Side-chain swaps in an antibody Fv directed at the phosphocarrier protein HPr

The starting design was an antibody Fv of 232 residues, modelled against a largely helical face of the phosphocarrier protein HPr from Actinomycetes. All structures and outcomes described here were computed, and no binding measurement supports them.

Target sequence: MAQRRVTVESEVGLHARPAALFVEAAAKGGGEVTVAKGEGTPVSAKSILAVMGLDVRKGDEIVISADGEDAEELLGRLVEIANAG

Starting design: VH: EVQLVQSGAEVKKPGESLKISCKGSGYNLAESFFGWVRQMPGKGLEWMGMIFLLDSSTYYSEKFKVQVTISADKSISTAYLQWSSLKASDTAMYYCARELVVNERGFHYWGQGTLVTVSS VL: DIVMTQTPLSLSVTPGQPASISCRSSQSLYNSILDDRLHWYLQKPGQSPQLLIYEVSSRASGVPDRFSGSGSGTDFTLKISRVEAEDVGVYYCMQEGLKIYTFGQGTKVEIK

The predicted pose of the binder on its target:
């Protein structure tokens, strides 16, 4: 299991198109993928409703966790989406 | 089963306003983008814009962003396309189409089209 | 905006023969977020468009395996291994960008 802690720099946070792209990328992961806001309870990153429910805004810190063969590559992509404007 | 049902054909005069609708059915559609596509008589398809039903965020083709307004009411799974003042050049077939957030991307579901005729 | 250019714009095919349609983008569709997001649609006479191929090469539900898609970057191709009468219509590629989607101008396929 691999993990990344990132401060979200996207102007819309994890909302709108960025949230959809985040969930889509996570859904293609072979293993479990989770995201948490700060020290909060992780939710499935494969659920758009769960991700949107975190209400992640620009400047919030998130922790993304993934397992499976391509976890490190997937985490890199998810961080890039979280930082895309 | 997912279906998109659009409002009926419209015959309007230049200067009139118009709002047409696209209602999704089957199950919760908030997790999708609803796109609007114009087809002028004898012409090809043009992507006008889309709306994410879950948060009402909108995206517009540069060509259309000052000409129309895209909106939605997620409580009834309905997207709208709206003109404040129609022109004869707005005469076209307008399709709505739906793209899911996860899994198979692309517009897998299309409405039947709404024919809008604007003439004096 | 990304411009999608289809060639040919019109194609007349003998039944049973192959057909190939090219779609070229004004800039690479690939990036680390999107990959290549290129889709193909068919609009049969008098009908709404229908999805044929999504994400470059994946066939939509109910689409026969005589249809295939390929390509990357700026160059994409739709192939029909054996054209049938029911394949008549206008074929469109569409790129899916981060915020903006763009159709190609269409390729009319007819039987000669």
């Amino acid at each position: 299991m691999a993990q990344r802690r990132v401060t979200v720099e996207s102007e819309v946070g994890l909302h709108a198109r960025p949230a959809a792209l985040f969930v889509e990328a996570a859904a293609k992961g072979g293993g479990e993928v989770t995201v948490a806001k700060g020290e909060g309870t992780p939710v499935s990153a494969k659920s758009i409703l769960a991700v949107m429910g975190l209400d992640v805004r620009k400047g919030d810190e998130i922790v993304i966790s993934a397992d499976g063969e391509d976890a490190e590559e997937l985490l890199g992509r998810l961080v890039e989406i979280a930082n895309a404007g | 089963e997912v279906q998109l049902v659009q409002s009926g054909a419209e015959v309007k005069k230049p200067g009139e306003s118009l709002k047409i609708s696209c209602k999704g059915s089957g199950y919760n559609l908030a997790e999708s983008f609803f796109g609007w596509v114009r087809q002028m008589p004898g012409k090809g398809l043009e992507w006008m814009g889309m709306i994410f039903l879950l948060d009402s965020s909108t995206y517009y083709s540069e060509k259309f962003k000052v000409q129309v307004t895209i909106s939605a009411d997620k409580s009834i799974s309905t997207a709208y396309l709206q003109w404040s003042s129609l022109k004869a050049s707005d005469t076209a077939m307008y399709y709505c189409a739906r793209e899911l957030v996860v899994n198979e991307r692309g517009f897998h579901y299309w409405g039947q089209g709404t024919l809008v005729t604007v003439s004096s | 905006d990304i411009v999608m250019t289809q060639t040919p714009l019109s194609l007349s095919v003998t039944p049973g023969q192959p057909a190939s349609i090219s779609c070229r983008s004004s800039q690479s569709l690939y990036n680390s977020i999107l990959d290549d997001r290129l889709h193909w649609y068919l609009q049969k006479p008098g009908q709404s468009p229908q999805l044929l191929i999504y994400e470059v090469s994946s066939r939509a539900s109910g689409v026969p395996d005589r249809f295939s898609g390929s390509g990357s970057g700026t160059d994409f191709t739709l192939k029909i291994s054996r054209v049938e009468a029911e394949d008549v219509g206008v074929y469109y590629c569409m790129q899916e960008g981060l915020k903006i989607y763009t159709f190609g101008q269409g390729t009319k396929v007819e039987i000669k």

Residues are numbered sequentially along each chain, not by an antibody convention. In the starting model, target Arg17 lay between the two antibody chains. It formed a salt bridge with light-chain Glu96, hydrogen-bonded to light-chain Tyr101 and the backbone of light-chain Gly97 and Leu98, and rested against heavy-chain Phe33, Met50 and Tyr59. The heavy chain also covered a nonpolar patch comprising target Ala16, Ile48, Leu49 and Met52, while the first light-chain loop, CDR-L1, reached target Leu21, Glu24, Arg77, Glu80 and Ile81. Each mutant was made from, and compared with, the best design up to that point, termed the template.

1. The light-chain Ile33 to Lys mutant was predicted to bind the target far worse than the template. The isoleucine, in CDR-L1, had lain against target Glu80 and Ile81, whereas the lysine only grazed target Arg77. The swap probably gave up nonpolar packing while bringing a positive charge toward another, and it was discarded.

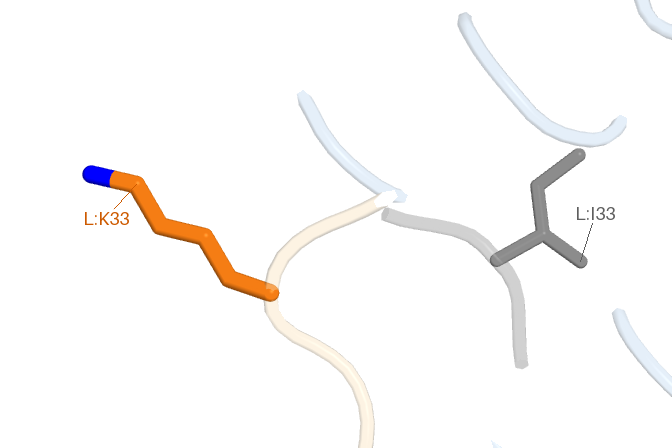
Light-chain Ile33 to Lys, with the old binder laid onto the new pose, the old side chain gray and the new one orange; target residues, blue in close-ups, are too distant to be drawn here. Throughout, dashed lines are the polar contacts of just the one model drawn; the text goes by what most predictions agree on, which may be fewer bonds.

2. Computed affinity after the light-chain Arg37 to Phe swap stood about level with that of the template. This CDR-L1 arginine had formed a salt bridge with target Glu24, but close to the like charges of target Arg17 and Lys28. The phenylalanine instead touched target Leu21. New packing and relief from repulsion may have offset the lost bridge. The template was unchanged.

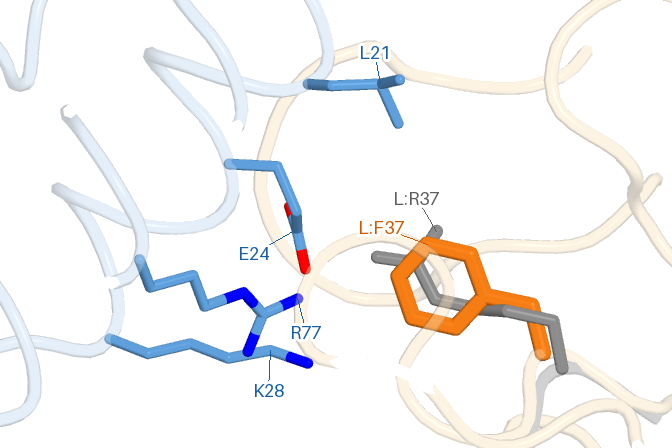
Light-chain Arg37 to Phe, with target Leu21, Glu24, Lys28 and Arg77.

3. When light-chain Ile33 to Phe was applied, predicted binding stayed essentially flat. The ring kept the isoleucine's contacts with target Glu80 and Ile81 and extended to target Leu21, Arg77 and Ala84. The site evidently had room for an aromatic group, but the wider contact brought no clear benefit in this template, which was retained.

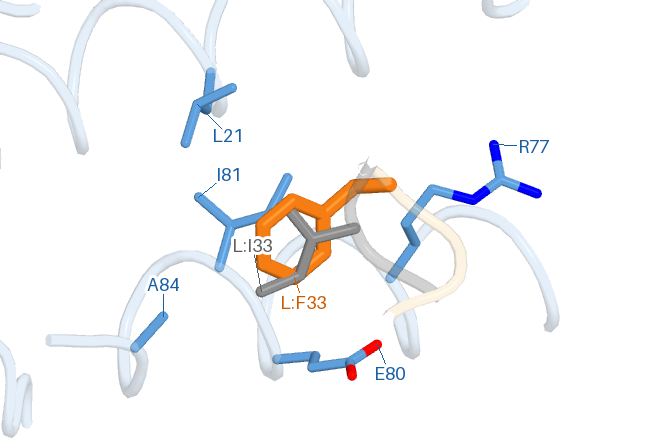
Light-chain Ile33 to Phe, with target Leu21, Arg77, Glu80, Ile81 and Ala84.

4. The mutant carrying heavy-chain Glu31 to Trp was expected to associate with the target far less readily than the template. The glutamate, in CDR-H1, had rested on target Ile48. With tryptophan the complex could not be modelled reliably, so no new contacts could be assigned. The bulky indole may have been hard to accommodate, although this remained conjecture. The swap was dropped.

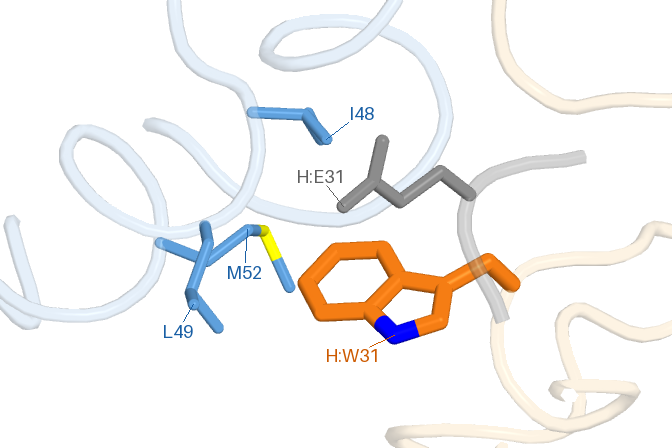
Heavy-chain Glu31 to Trp, with target Ile48, Leu49 and Met52.

5. The light-chain Gly97 to Ile mutant bound far worse in the prediction. The backbone of this CDR-L3 glycine had hydrogen-bonded to target Arg17, and the mutant gave no trustworthy binding arrangement. Glycine permits tight spacing and backbone angles that a branched residue does not, so isoleucine plausibly distorted the loop holding that arginine. Glycine was kept.

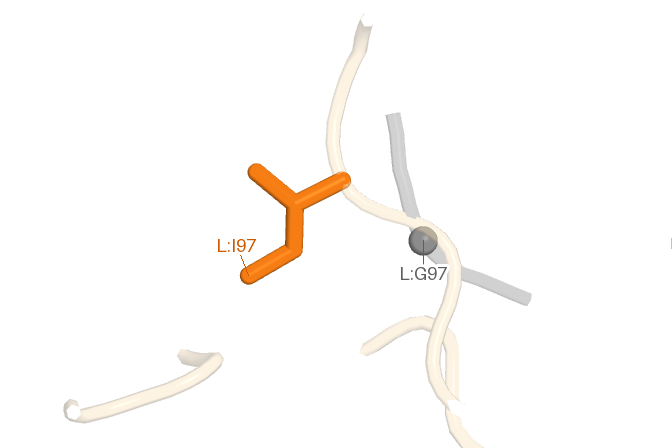
Light-chain Gly97 to Ile, with no target residue near enough to be drawn.

6. Modelled affinity after heavy-chain Ser57 to Thr fell below that of the template. Both side chains, in CDR-H2, touched target Ala16. Elsewhere, heavy-chain Phe52 gained contact with target Met52, and target Arg77 gained a hydrogen bond to the light-chain Ile33 backbone but came near the like charge of light-chain Arg37. These mixed changes did not clearly explain the loss, and serine stayed.

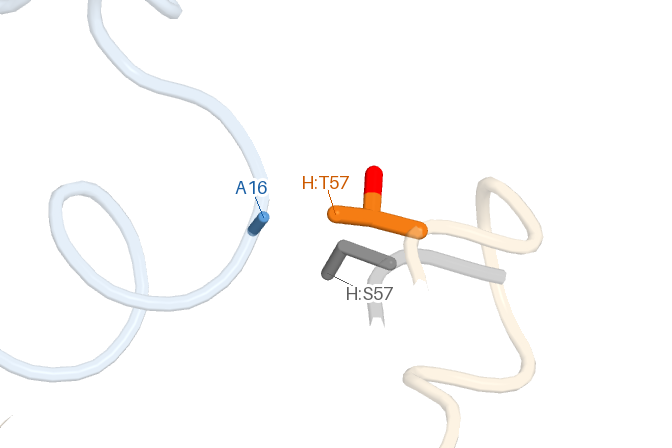
Heavy-chain Ser57 to Thr, with target Ala16.

7. With heavy-chain Glu31 to Leu in place, predicted binding dropped sharply. Leucine preserved the contact with target Ile48 and added target Leu49, an apparently good nonpolar match, so the contacts did not account for the result. Since tryptophan had also fared badly, the charge or polarity of glutamate may have mattered more than extra packing. The swap was rejected.

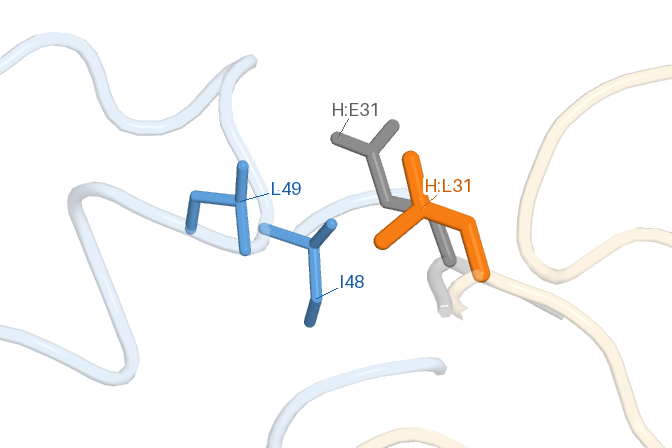
Heavy-chain Glu31 to Leu, with target Ile48 and Leu49.

8. The light-chain Glu96 to Trp mutant was computed to associate less readily than the template. The salt bridge from this CDR-L3 position to target Arg17 gave way to a glancing contact. Heavy-chain Glu99 paired with the arginine instead, but heavy-chain Phe33, Phe52 and Ser57 lost contact with target Ala20, Ile48 and Ala16, respectively. The substitute bridge apparently could not compensate for the disturbed fit, and glutamate was retained.

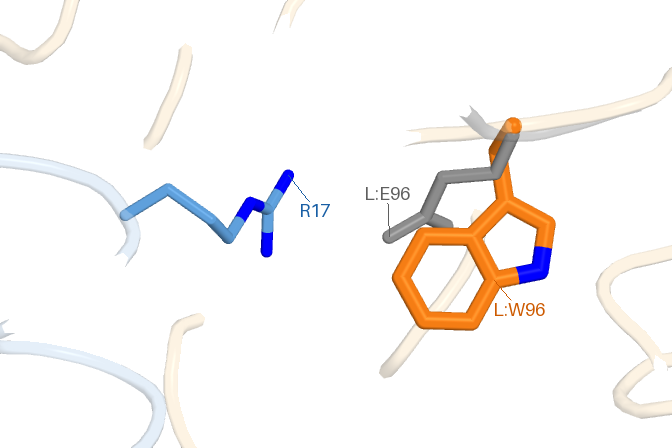
Light-chain Glu96 to Trp, with target Arg17 and the old binder laid onto the new pose.

9. The light-chain Arg37 to Lys mutant was predicted to bind better than the template. Lysine kept the salt bridge to target Glu24 and no longer lay close to target Arg17, although it remained near target Lys28 and now approached target Arg77. Light-chain Asp36 gained a salt bridge to target Lys28 and heavy-chain Phe52 reached target Met52, while heavy-chain Arg105 lost its bridge to target Glu24. Like phenylalanine, lysine may have eased repulsion from target Arg17, but without sacrificing its own ion pair. This mutant became the template.

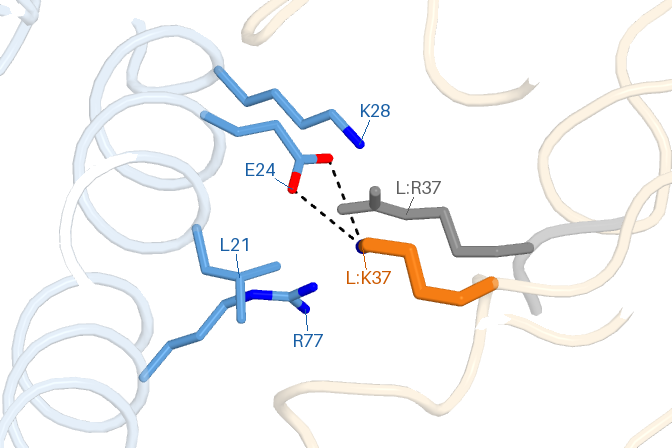
Light-chain Arg37 to Lys, with target Leu21, Glu24, Lys28 and Arg77.

10. Predicted affinity after light-chain Ile33 to Trp stood roughly level with that of the new template. The indole kept contact with target Ile81 and added target Leu21, Arg77 and Ala84, but gave up target Glu80. The backbone of light-chain Ser32 also lost its hydrogen bond to target Arg77. Gains and losses seemed to cancel, and the swap was not carried forward.

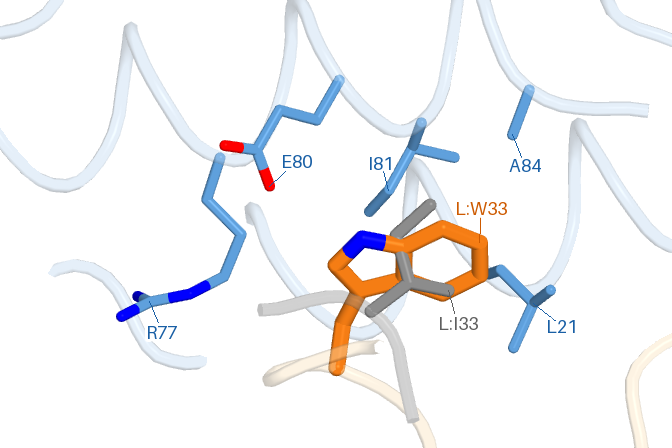
Light-chain Ile33 to Trp, with target Leu21, Arg77, Glu80, Ile81 and Ala84.

11. When light-chain Glu96 to Asp was introduced, computed binding fell steeply. Aspartate has the same charge but is one methylene shorter, and it made no stable contact in place of the salt bridge to target Arg17. The bridges from light-chain Asp36 and Glu55 to target Lys28 also disappeared, although heavy-chain Arg105 paired again with target Glu24. Together with the tryptophan mutant, this suggested that the position needed both charge and reach. Glutamate stayed.

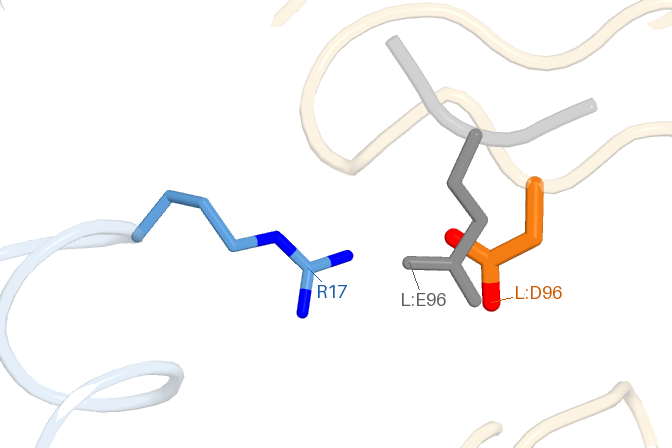
Light-chain Glu96 to Asp, with target Arg17.

12. The heavy-chain Ser57 to Thr mutant, now made alongside light-chain Lys37, was expected to associate far less readily than the template. Threonine again kept the contact with target Ala16. Heavy-chain Phe52 and Leu54 came away from target Ile48, however, as did heavy-chain Phe33 from target Ala20. The added methyl group may have shifted the heavy chain, outweighing gains such as a salt bridge from light-chain Asp35 to target Arg77. The swap was discarded.

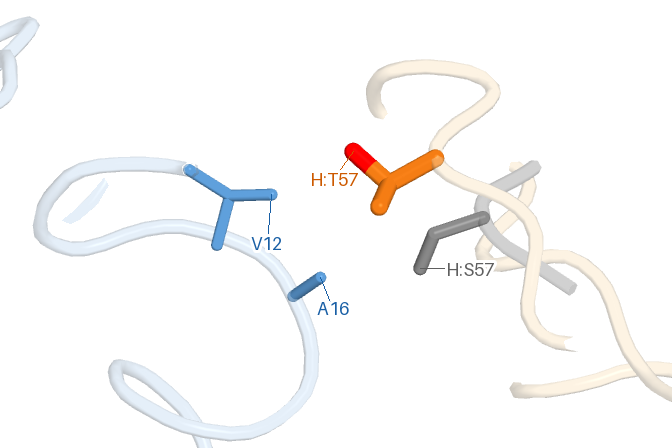
Heavy-chain Ser57 to Thr, with target Val12 and Ala16.

13. The light-chain Ile33 to Phe mutant, now made alongside light-chain Lys37, was predicted to bind better than the template. As before, the ring added target Leu21, Arg77 and Ala84 while keeping target Glu80 and Ile81. The backbone hydrogen bond of light-chain Ser32 moved from target Arg77 to Glu80. Broader packing across the helices probably helped, but the same ring contacts had been neutral earlier, so the benefit appeared to depend on the nearby lysine. This mutant became the template.

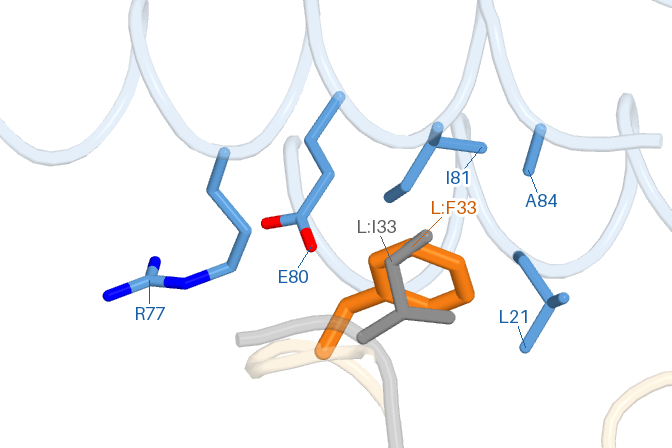
Light-chain Ile33 to Phe, among target Leu21, Arg77, Glu80, Ile81 and Ala84.

14. Computed affinity after heavy-chain Ser57 to Thr stood below that of the updated template. The contact with target Ala16 persisted, and light-chain Leu34 gained one with target Leu21. However, heavy-chain Asp55 lost its hydrogen bond to the target Ala16 backbone, and heavy-chain Leu54 left target Ile48. Threonine again seemed to unsettle its CDR-H2 neighbours and was not adopted.

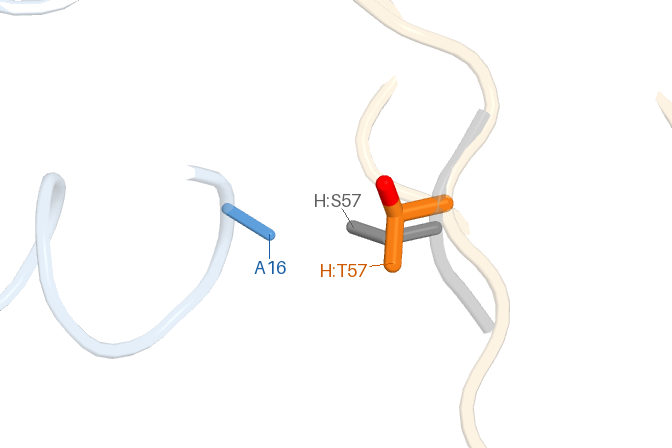
Heavy-chain Ser57 to Thr, beside target Ala16.

15. When heavy-chain Ser57 to Leu was applied, predicted binding went down. Leucine touched target Val12 as well as Ala16, and heavy-chain Asp55 and Tyr59 also settled against that alanine, while light-chain Glu55 lost its salt bridge to target Lys28. The local contacts offered no clear explanation, although the results with threonine and leucine together suggested a preference for a small side chain. Serine was retained.

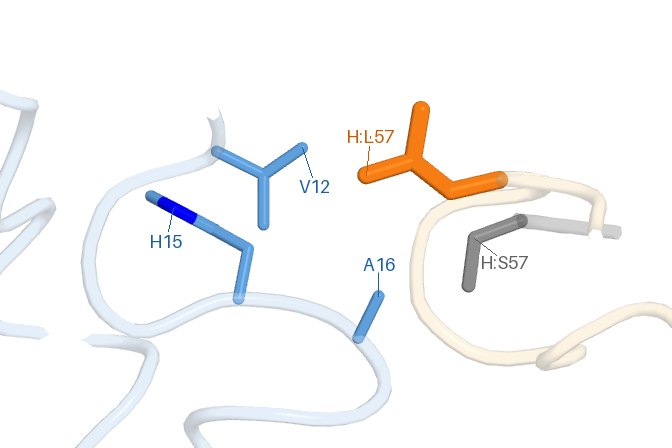
Heavy-chain Ser57 to Leu, with target Val12, His15 and Ala16.

The best design overall was mutant 13, which combined light-chain Arg37 to Lys with light-chain Ile33 to Phe. It was predicted to bind better than the starting design, and its interface was modelled with confidence.

Final design: VH: EVQLVQSGAEVKKPGESLKISCKGSGYNLAESFFGWVRQMPGKGLEWMGMIFLLDSSTYYSEKFKVQVTISADKSISTAYLQWSSLKASDTAMYYCARELVVNERGFHYWGQGTLVTVSS VL: DIVMTQTPLSLSVTPGQPASISCRSSQSLYNSFLDDKLHWYLQKPGQSPQLLIYEVSSRASGVPDRFSGSGSGTDFTLKISRVEAEDVGVYYCMQEGLKIYTFGQGTKVEIK

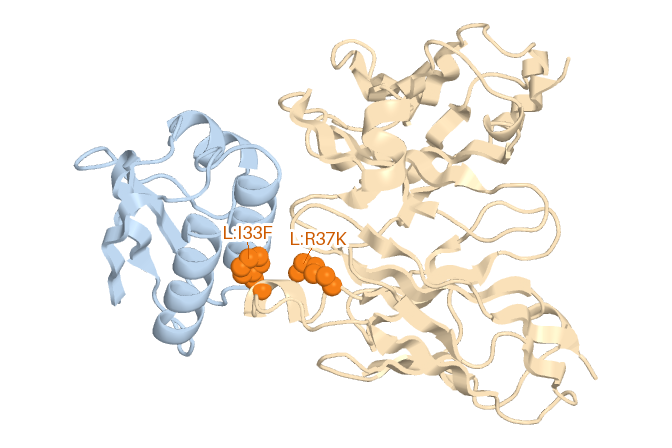
The whole final complex, with the target pale blue, the binder pale orange and the side chains that differ from the start shown as orange spheres.

The predictions favored a binder that left the site around target Arg17 intact. That meant glutamate at light-chain position 96, long enough to form the salt bridge, and glycine at light-chain position 97, within an unvaried aromatic surround of heavy-chain Phe33 and Tyr59 and light-chain Tyr101. In CDR-L1 they favored lysine at position 37, paired with target Glu24, and in its company phenylalanine at position 33, spread over target Leu21, Arg77, Glu80, Ile81 and Ala84. Heavy-chain Phe52 and Leu54 covered the nonpolar patch around target Ile48 and Met52, but the flanking heavy-chain positions did best with their original polar residues, Glu31 and the small Ser57.

The changes the predictions disfavored were lysine at light-chain position 33, a shorter acid or a bulky ring in place of light-chain Glu96, a branched residue in place of light-chain Gly97, large nonpolar residues at heavy-chain position 31, and enlargement of heavy-chain Ser57. Added contact alone was a poor guide to predicted affinity for this target.